Side-chain changes in a minibinder against an SCP2 sterol-binding domain

The surface we are covering is a mostly helical patch on an SCP2 sterol-binding domain-containing protein from Alphaproteobacteria. It offers aromatic and aliphatic side chains along with a few charged ones, and our 94-residue minibinder meets it with its third and fourth helices.

Here is the target: MLERLPDLVNGNAVLVRRGRHLSTTFLVEAGPRAWLVHVHEGRITSVEPGPFRMASWSFALRGTAEGWAKFWQPVPPPYYQDLFGLLRQGELRFEGDLLPLWANIVYVKGVMGALRGNRGEP

And here is the starting binder: MSERERRNRRYARRFLRLARERSRRYPGNPSVDAILDRLEEVAARGPNFDALQEALIREAVRVEAALDSEDGRLAQDFLQDLFDIADEIEADDD

The predicted pose of the binder on its target:
């Protein structure tokens, strides 16, 4: 699923521009599943699914499988429409180096929302 | 003064107005009041949307470290509202 991020994000010039100052690796956790998302100047260069051997990342979006599933619905239920809703429901926690995360929060929200897809693609 | 500077000032004034209005959802909360006071301090040096967004980021990092209390959780909710307001301001205009 997250392996589609390069295609979904890199073709969106507005979103890439919003992240142009971010070059890092961040972790996305959805219950037992996890991915490393590699970012260079706002472009998603690769996505690595877990498990990992000797991985590192700057910040993590640690969520429940259920919370992410609701967030990625084409029409999310109330309180699951963006990352802040997930935080409020206790279904997401931010961890790690929070300064680059909050400095680029609009970009990160856009990246995670890109998987929602208006055409219903999984 | 350039058009970019005029827009930046306009965005700052709109952001502060909306932030003050939103703070009313959190009456009597000292952490929310402190956040708003910080934004007003930044604005007192002249309306500057970039400076307000930087202050907002710093406040978000600070409040994240204090999420163990009801007061801190409500302050995070307020900050989340302010990030959404800032994003809407940029998306709506030009």

All structures and outcomes come from computation, and none has been confirmed by experiment. Each variant is built on, and compared with, the current lead, meaning the best design up to that point. Substitutions are always in the binder.

1. We begin with D81→E/E90→L, and the pair comes out behind in the prediction. Both positions lie on helix 4, where D81 forms a salt bridge with the target's R88 and E90 only grazes its R18. The variant has no reliable docked arrangement, so we cannot read its contacts or say which substitution is responsible. We keep the starting design.

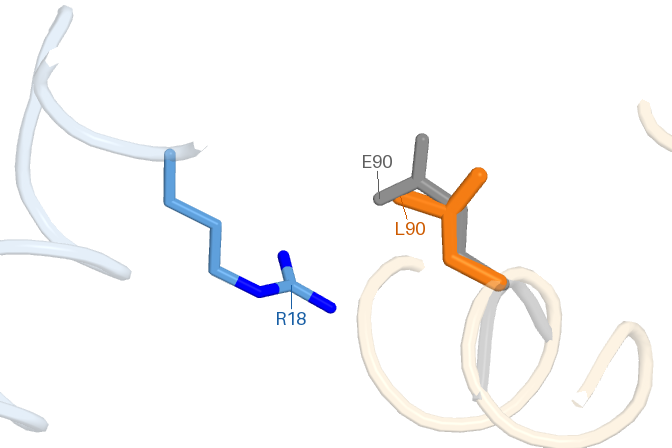
E90→L near the target's R18, with the variant laid onto the earlier design's pose, the old side chain gray, the new one orange and target residues blue. The close-ups each come from a single predicted structure, whose polar contacts are dashed; the description keeps to bonds found in a majority of the models.

2. With E64→N, on helix 3, computed binding goes up. The glutamate rests against the target's L98; the asparagine keeps that contact and adds a hydrogen bond to the backbone of the target's F94. A shorter, neutral amide plausibly suits a spot where an exposed backbone group sits beside a nonpolar side chain. This variant becomes the current lead.

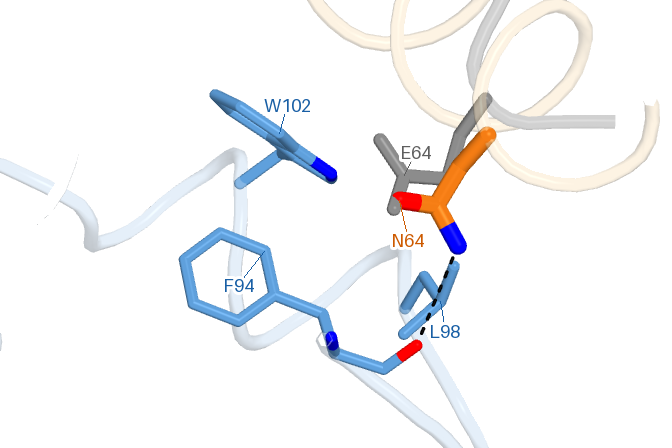
E64→N with the target's F94, L98 and W102.

3. Q80→L, on helix 4, is predicted to boost binding greatly. Glutamine lies against the target's F84, L87 and R88 and hydrogen-bonds to that arginine. Leucine gives up the hydrogen bond, touches all three residues and also reaches W102. Although the binder's D77 loses its packing and salt bridge with R88, filling this largely hydrophobic site with a nonpolar side chain appears to be worth more. We carry L80 forward.

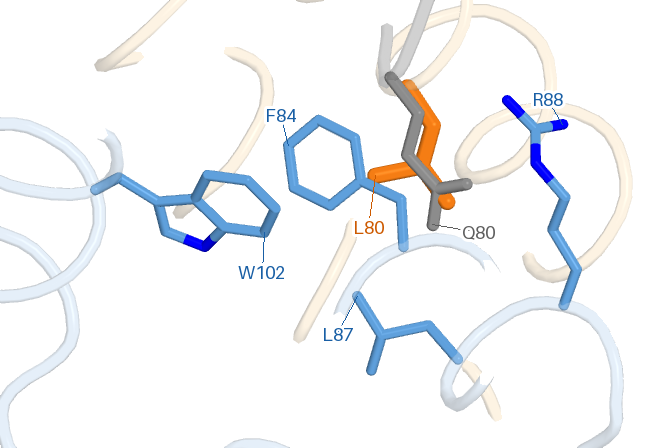
Q80→L among the target's F84, L87, R88 and W102.

4. Q76→Y leaves computed binding about where it was. The glutamine, on helix 4, has no lasting contact with the target, whereas tyrosine leans on the target's L87 and W102, and the binder's D77 regains its salt bridge to R88. Why these additions bring no benefit is unclear, and we stay with Q76.

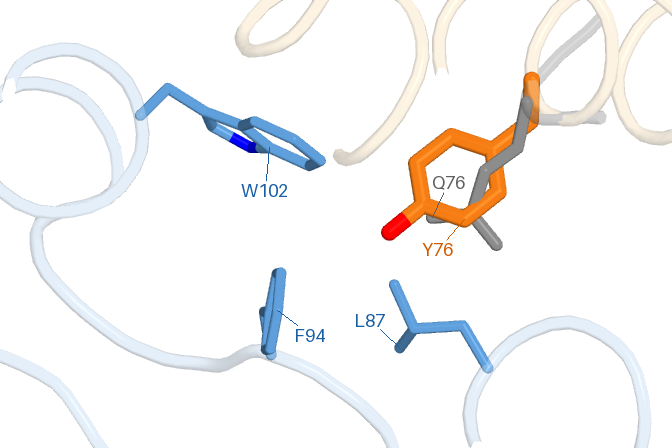
Q76→Y with the target's L87, F94 and W102.

5. For L80→V, the modelled interaction gets weaker. Of the four target residues that leucine touches, F84, L87, R88 and W102, valine retains only F84. It is still nonpolar but one carbon shorter, which suggests that this site needs reach as well as hydrophobicity. Leucine stays.

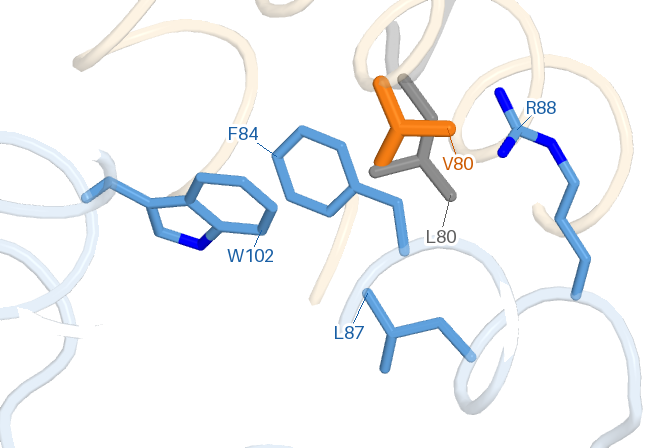
L80→V with the target's F84, L87, R88 and W102.

6. D77→V is strongly disfavored by the calculation. In the current lead this helix 4 aspartate only brushes the target's R88, and valine actually packs against it. But look at the binder's neighboring residues: L80 loses contact with R88, D81 loses its salt bridge there, and F83 comes away from the target's F84. A new contact between the binder's D87 and the target's V106 does not compensate. The aspartate may help hold the arginine where its other partners can use it, so we keep it.

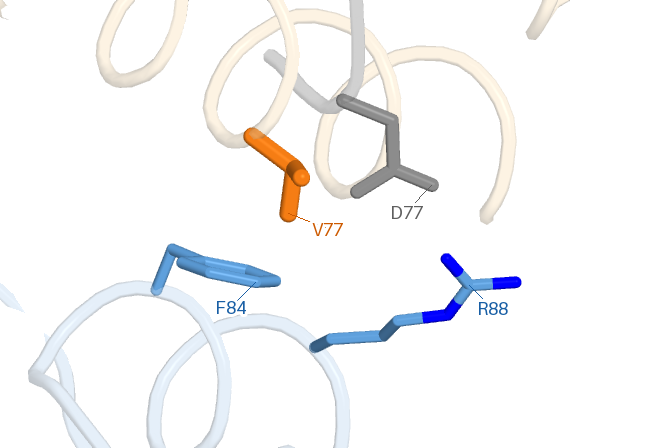
D77→V beside the target's F84 and R88.

7. L74→R/E90→Q makes no appreciable difference to the prediction. Neither helix 4 position holds a consistent contact with the target, before or after. Shifting the binder's charge at these sites seems to matter little, and the current lead stands.

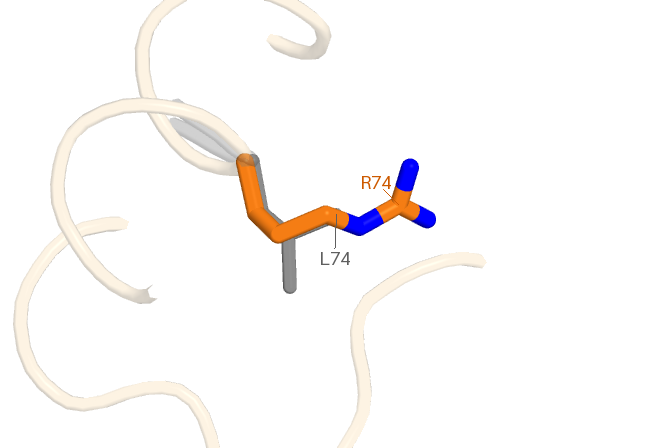
L74→R, with no target residue close enough to be drawn.

8. R73→D is predicted to diminish binding. The arginine, on helix 4, just skims the target's R88, and the aspartate makes no stable contact at all. You might expect an acid to be welcome near a target arginine, but no salt bridge forms. So small a change in contacts does not explain the loss, and the substitution is dropped.

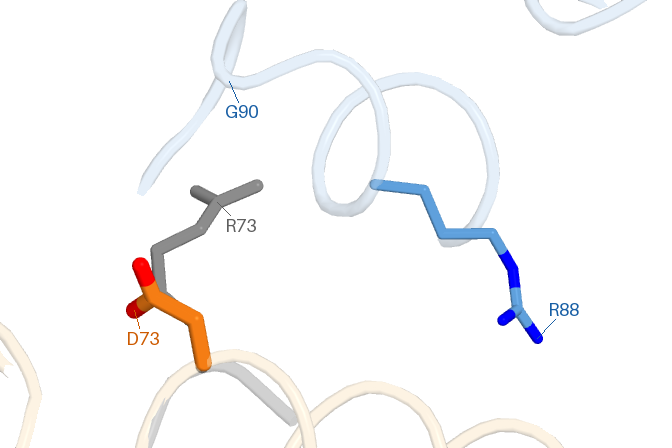
R73→D near the target's R88 and G90.

9. With F83→W, computed binding goes down. Either ring, projecting from helix 4, lies against the target's F84, W102 and I105. What changes is next door, where the binder's D84 no longer packs against the target's F84. The larger indole may crowd a space that phenylalanine already fills, and we retain F83.

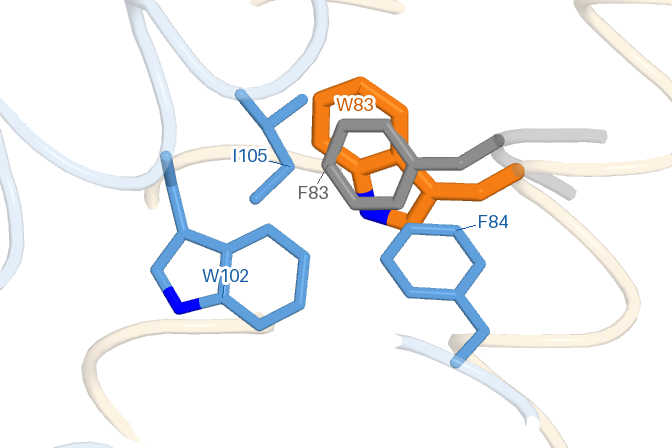
F83→W against the target's F84, W102 and I105.

10. Q76→K comes out behind in the prediction. Where glutamine has no persistent partner, lysine makes a glancing contact with the target's L87, while the binder's N64 loses its hydrogen bond to the target's F94 backbone. Since tyrosine is tolerated here, the trouble may be a positive charge beside a nonpolar patch. Q76 remains.

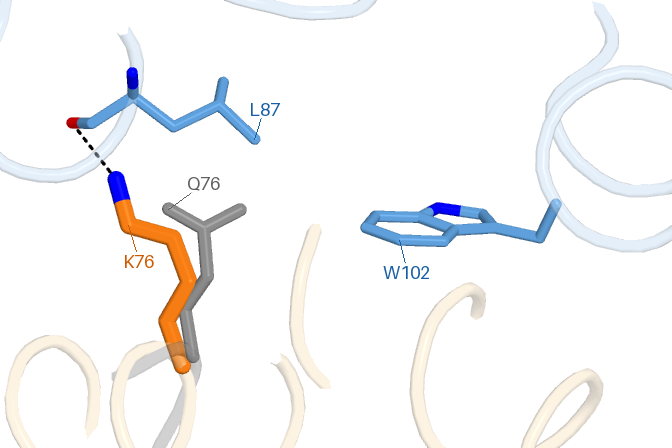
Q76→K near the target's L87 and W102.

11. L80→K makes the modelled interaction much weaker. Lysine forms a salt bridge with the target's D82, but of leucine's packing partners it keeps only F84. Around it, the binder's D77 packs and pairs with R88, its D87 touches V106, and its D84 is no longer close to the like charge of D82. Yet the binder's D81 loses its bridge to R88, and F83 loses the target's F84. As with glutamine and valine, the likely lesson is that this site needs leucine's nonpolar bulk, and we leave it in place.

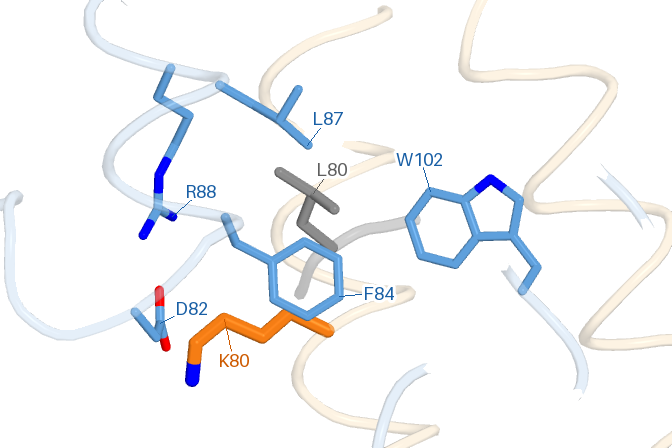
L80→K with the target's D82, F84, L87, R88 and W102.

12. N64→I/D68→M falls far behind in the prediction. Isoleucine's side chain cannot hydrogen-bond to the target's F94 backbone, and it also leaves L98, settling against W102 instead. Position 68, in a binder loop, has no regular target contact as aspartate or methionine. Losing the asparagine's interactions is the likelier cause, though the pair does not let us isolate it. We adopt neither.

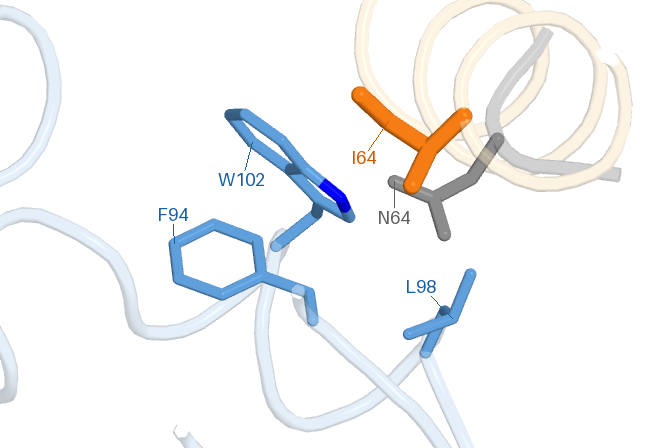
N64→I with the target's F94, L98 and W102.

13. R73→I has no clear effect on computed binding. The faint contact with the target's R88 disappears, and the binder's D77 gains a salt bridge to that residue. Arginine therefore seems dispensable here, so the earlier loss with aspartate probably reflects something about aspartate itself. The current lead is unchanged.

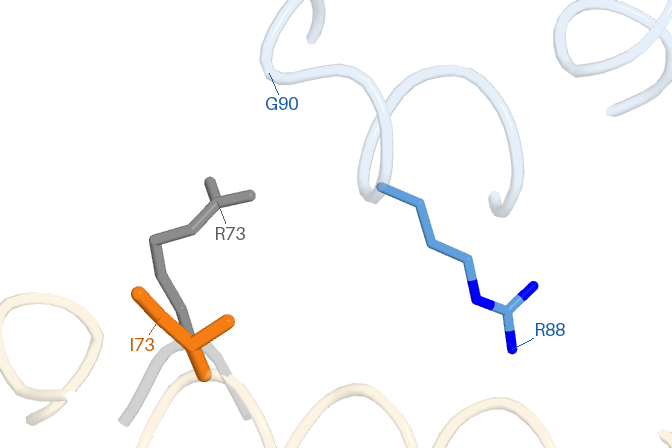
R73→I near the target's R88 and G90.

14. I57→A/F78→L is favored by the calculation. On helix 3, alanine touches the target's W102 and A103 just as isoleucine does, while position 78, on helix 4, makes no lasting target contact in either form. Elsewhere, the binder's R58 now rests on the target's L99, and D77 gains both a backbone hydrogen bond and a salt bridge with R88. Smaller side chains may let the helices settle more snugly, but we cannot credit either substitution alone. Both enter the current lead.

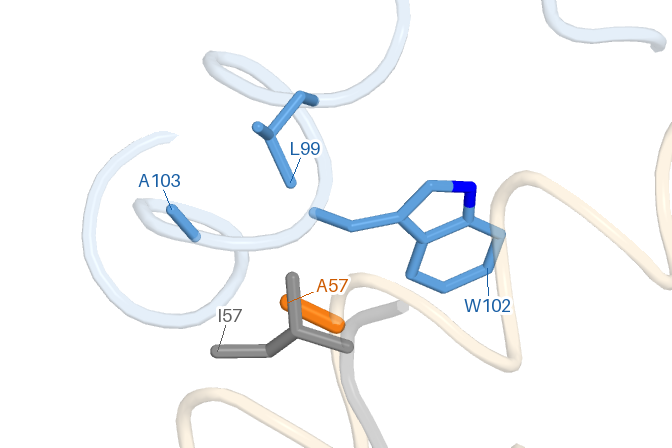
I57→A with the target's L99, W102 and A103.

15. With A60→M/V61→F, computed binding drops sharply. Methionine touches the target's W102, as alanine does, but phenylalanine keeps only L99 of valine's two target partners, L98 and L99. Along the same helix, the binder's R58 loses L99 and its N64 loses L98. The combined bulk probably pushes helix 3 off these leucines, although we cannot divide the blame. The smaller residues stay.

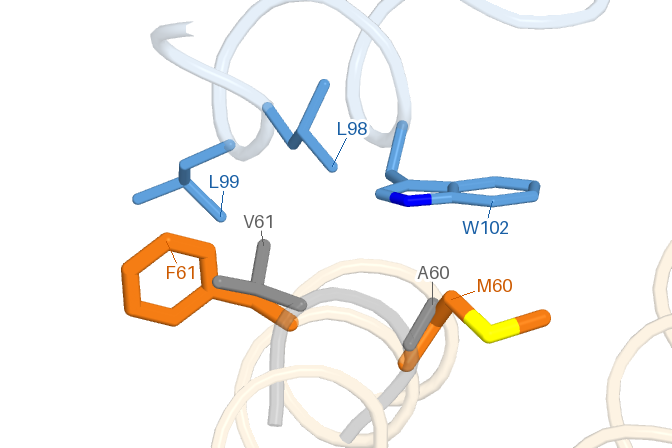
A60→M/V61→F with the target's L98, L99 and W102.

16. D87→E comes out level in the prediction. Aspartate, on helix 4, touches the target's V106 and forms a salt bridge with R18; the longer glutamate keeps V106 and pairs with K109 instead. Trading one positive partner for another looks like an even exchange, and we keep D87.

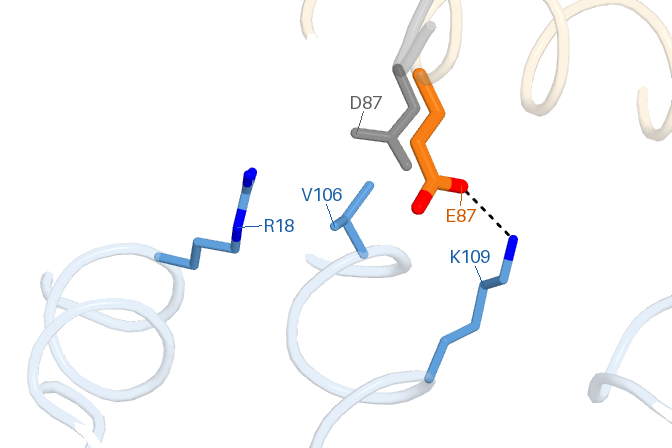
D87→E with the target's R18, V106 and K109.

17. E90→Q, now by itself, leaves the modelled interaction essentially unchanged. Neither the acid nor the amide engages the target consistently, so the charge at this end of helix 4 appears to contribute little. We do not take it up.

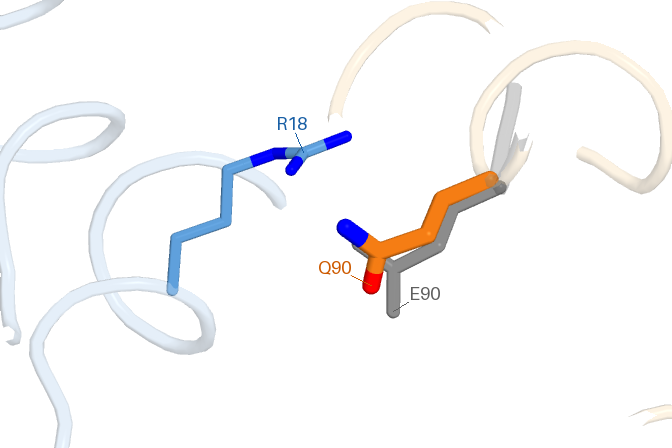
E90→Q near the target's R18.

18. For D94→E, computed binding holds steady. This is the binder's terminal loop residue, with no sustained target contact either way. An extra methylene presumably has nothing to act on, and D94 is retained.

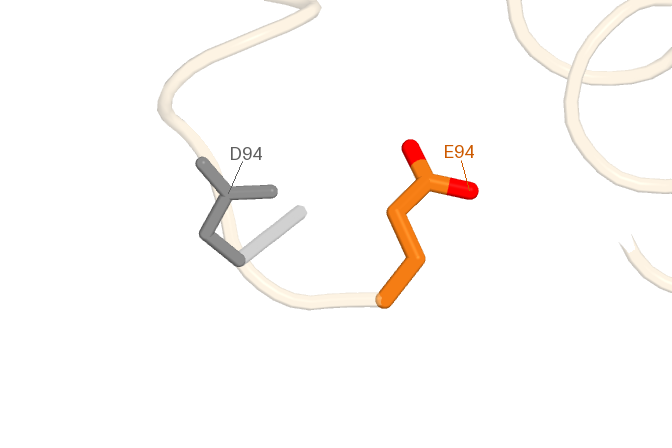
D94→E, with the old binder laid onto the new pose and no target residue close enough to be drawn.

19. D87→E/E90→Q is neither favored nor disfavored by the calculation. Position 87 again switches its salt bridge from the target's R18 to K109 while keeping V106, and position 90 still has no firm partner. The substitutions are as neutral together as apart, so the current lead holds.

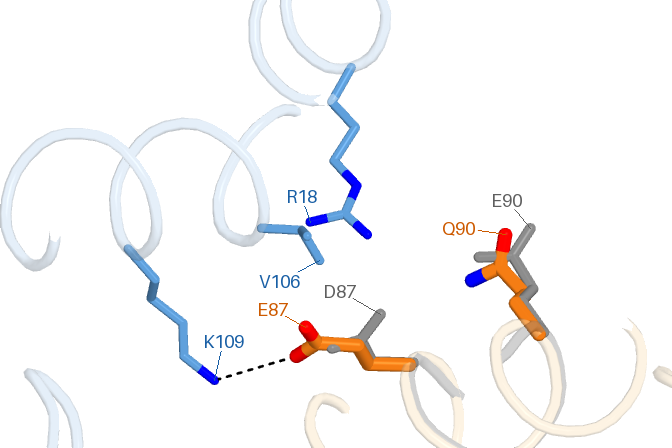
D87→E/E90→Q with the target's R18, V106 and K109.

The best design overall is therefore variant 14, carrying I57→A/E64→N/F78→L/Q80→L. Its interface is modelled with confidence, and its predicted binding is far stronger than that of the starting design.

Here is its sequence: MSERERRNRRYARRFLRLARERSRRYPGNPSVDAILDRLEEVAARGPNFDALQEALAREAVRVNAALDSEDGRLAQDLLLDLFDIADEIEADDD

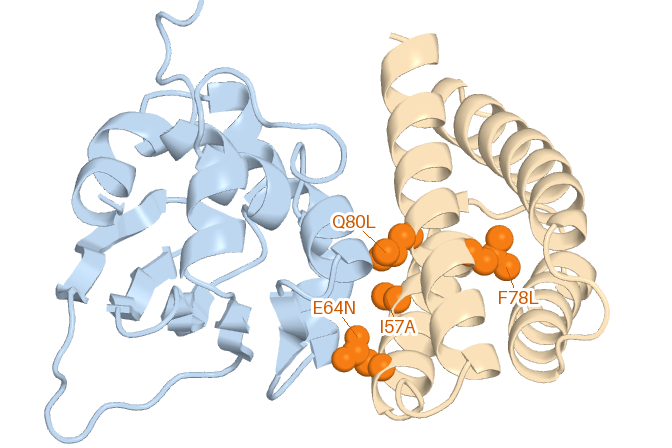
The whole final complex, with the target pale blue, the binder pale orange and side chains that differ from the start as orange spheres.

So what does this target want? At the center, the predictions favor leucine at binder position 80, spanning the target's F84, L87, R88 and W102, with phenylalanine at 83 against F84, W102 and I105. On helix 3 they favor compact side chains, A57, A60 and V61, over the target's L98, L99, W102 and A103, bearing in mind that these positions change only in pairs of substitutions. They also favor asparagine at 64, bonding to the target's F94 backbone.

Around that core, the favored design uses acids: D77 and D81 meet the target's R88, D84 meets K109, and either aspartate or glutamate at 87 finds a positive partner. The calculations argue against a shorter or polar residue at 80, tryptophan at 83, added bulk at 60 and 61 together, valine at 77, lysine at 76 and aspartate at 73. An extra contact or salt bridge is no guarantee of better predicted binding, least of all when it costs the existing hydrophobic fit.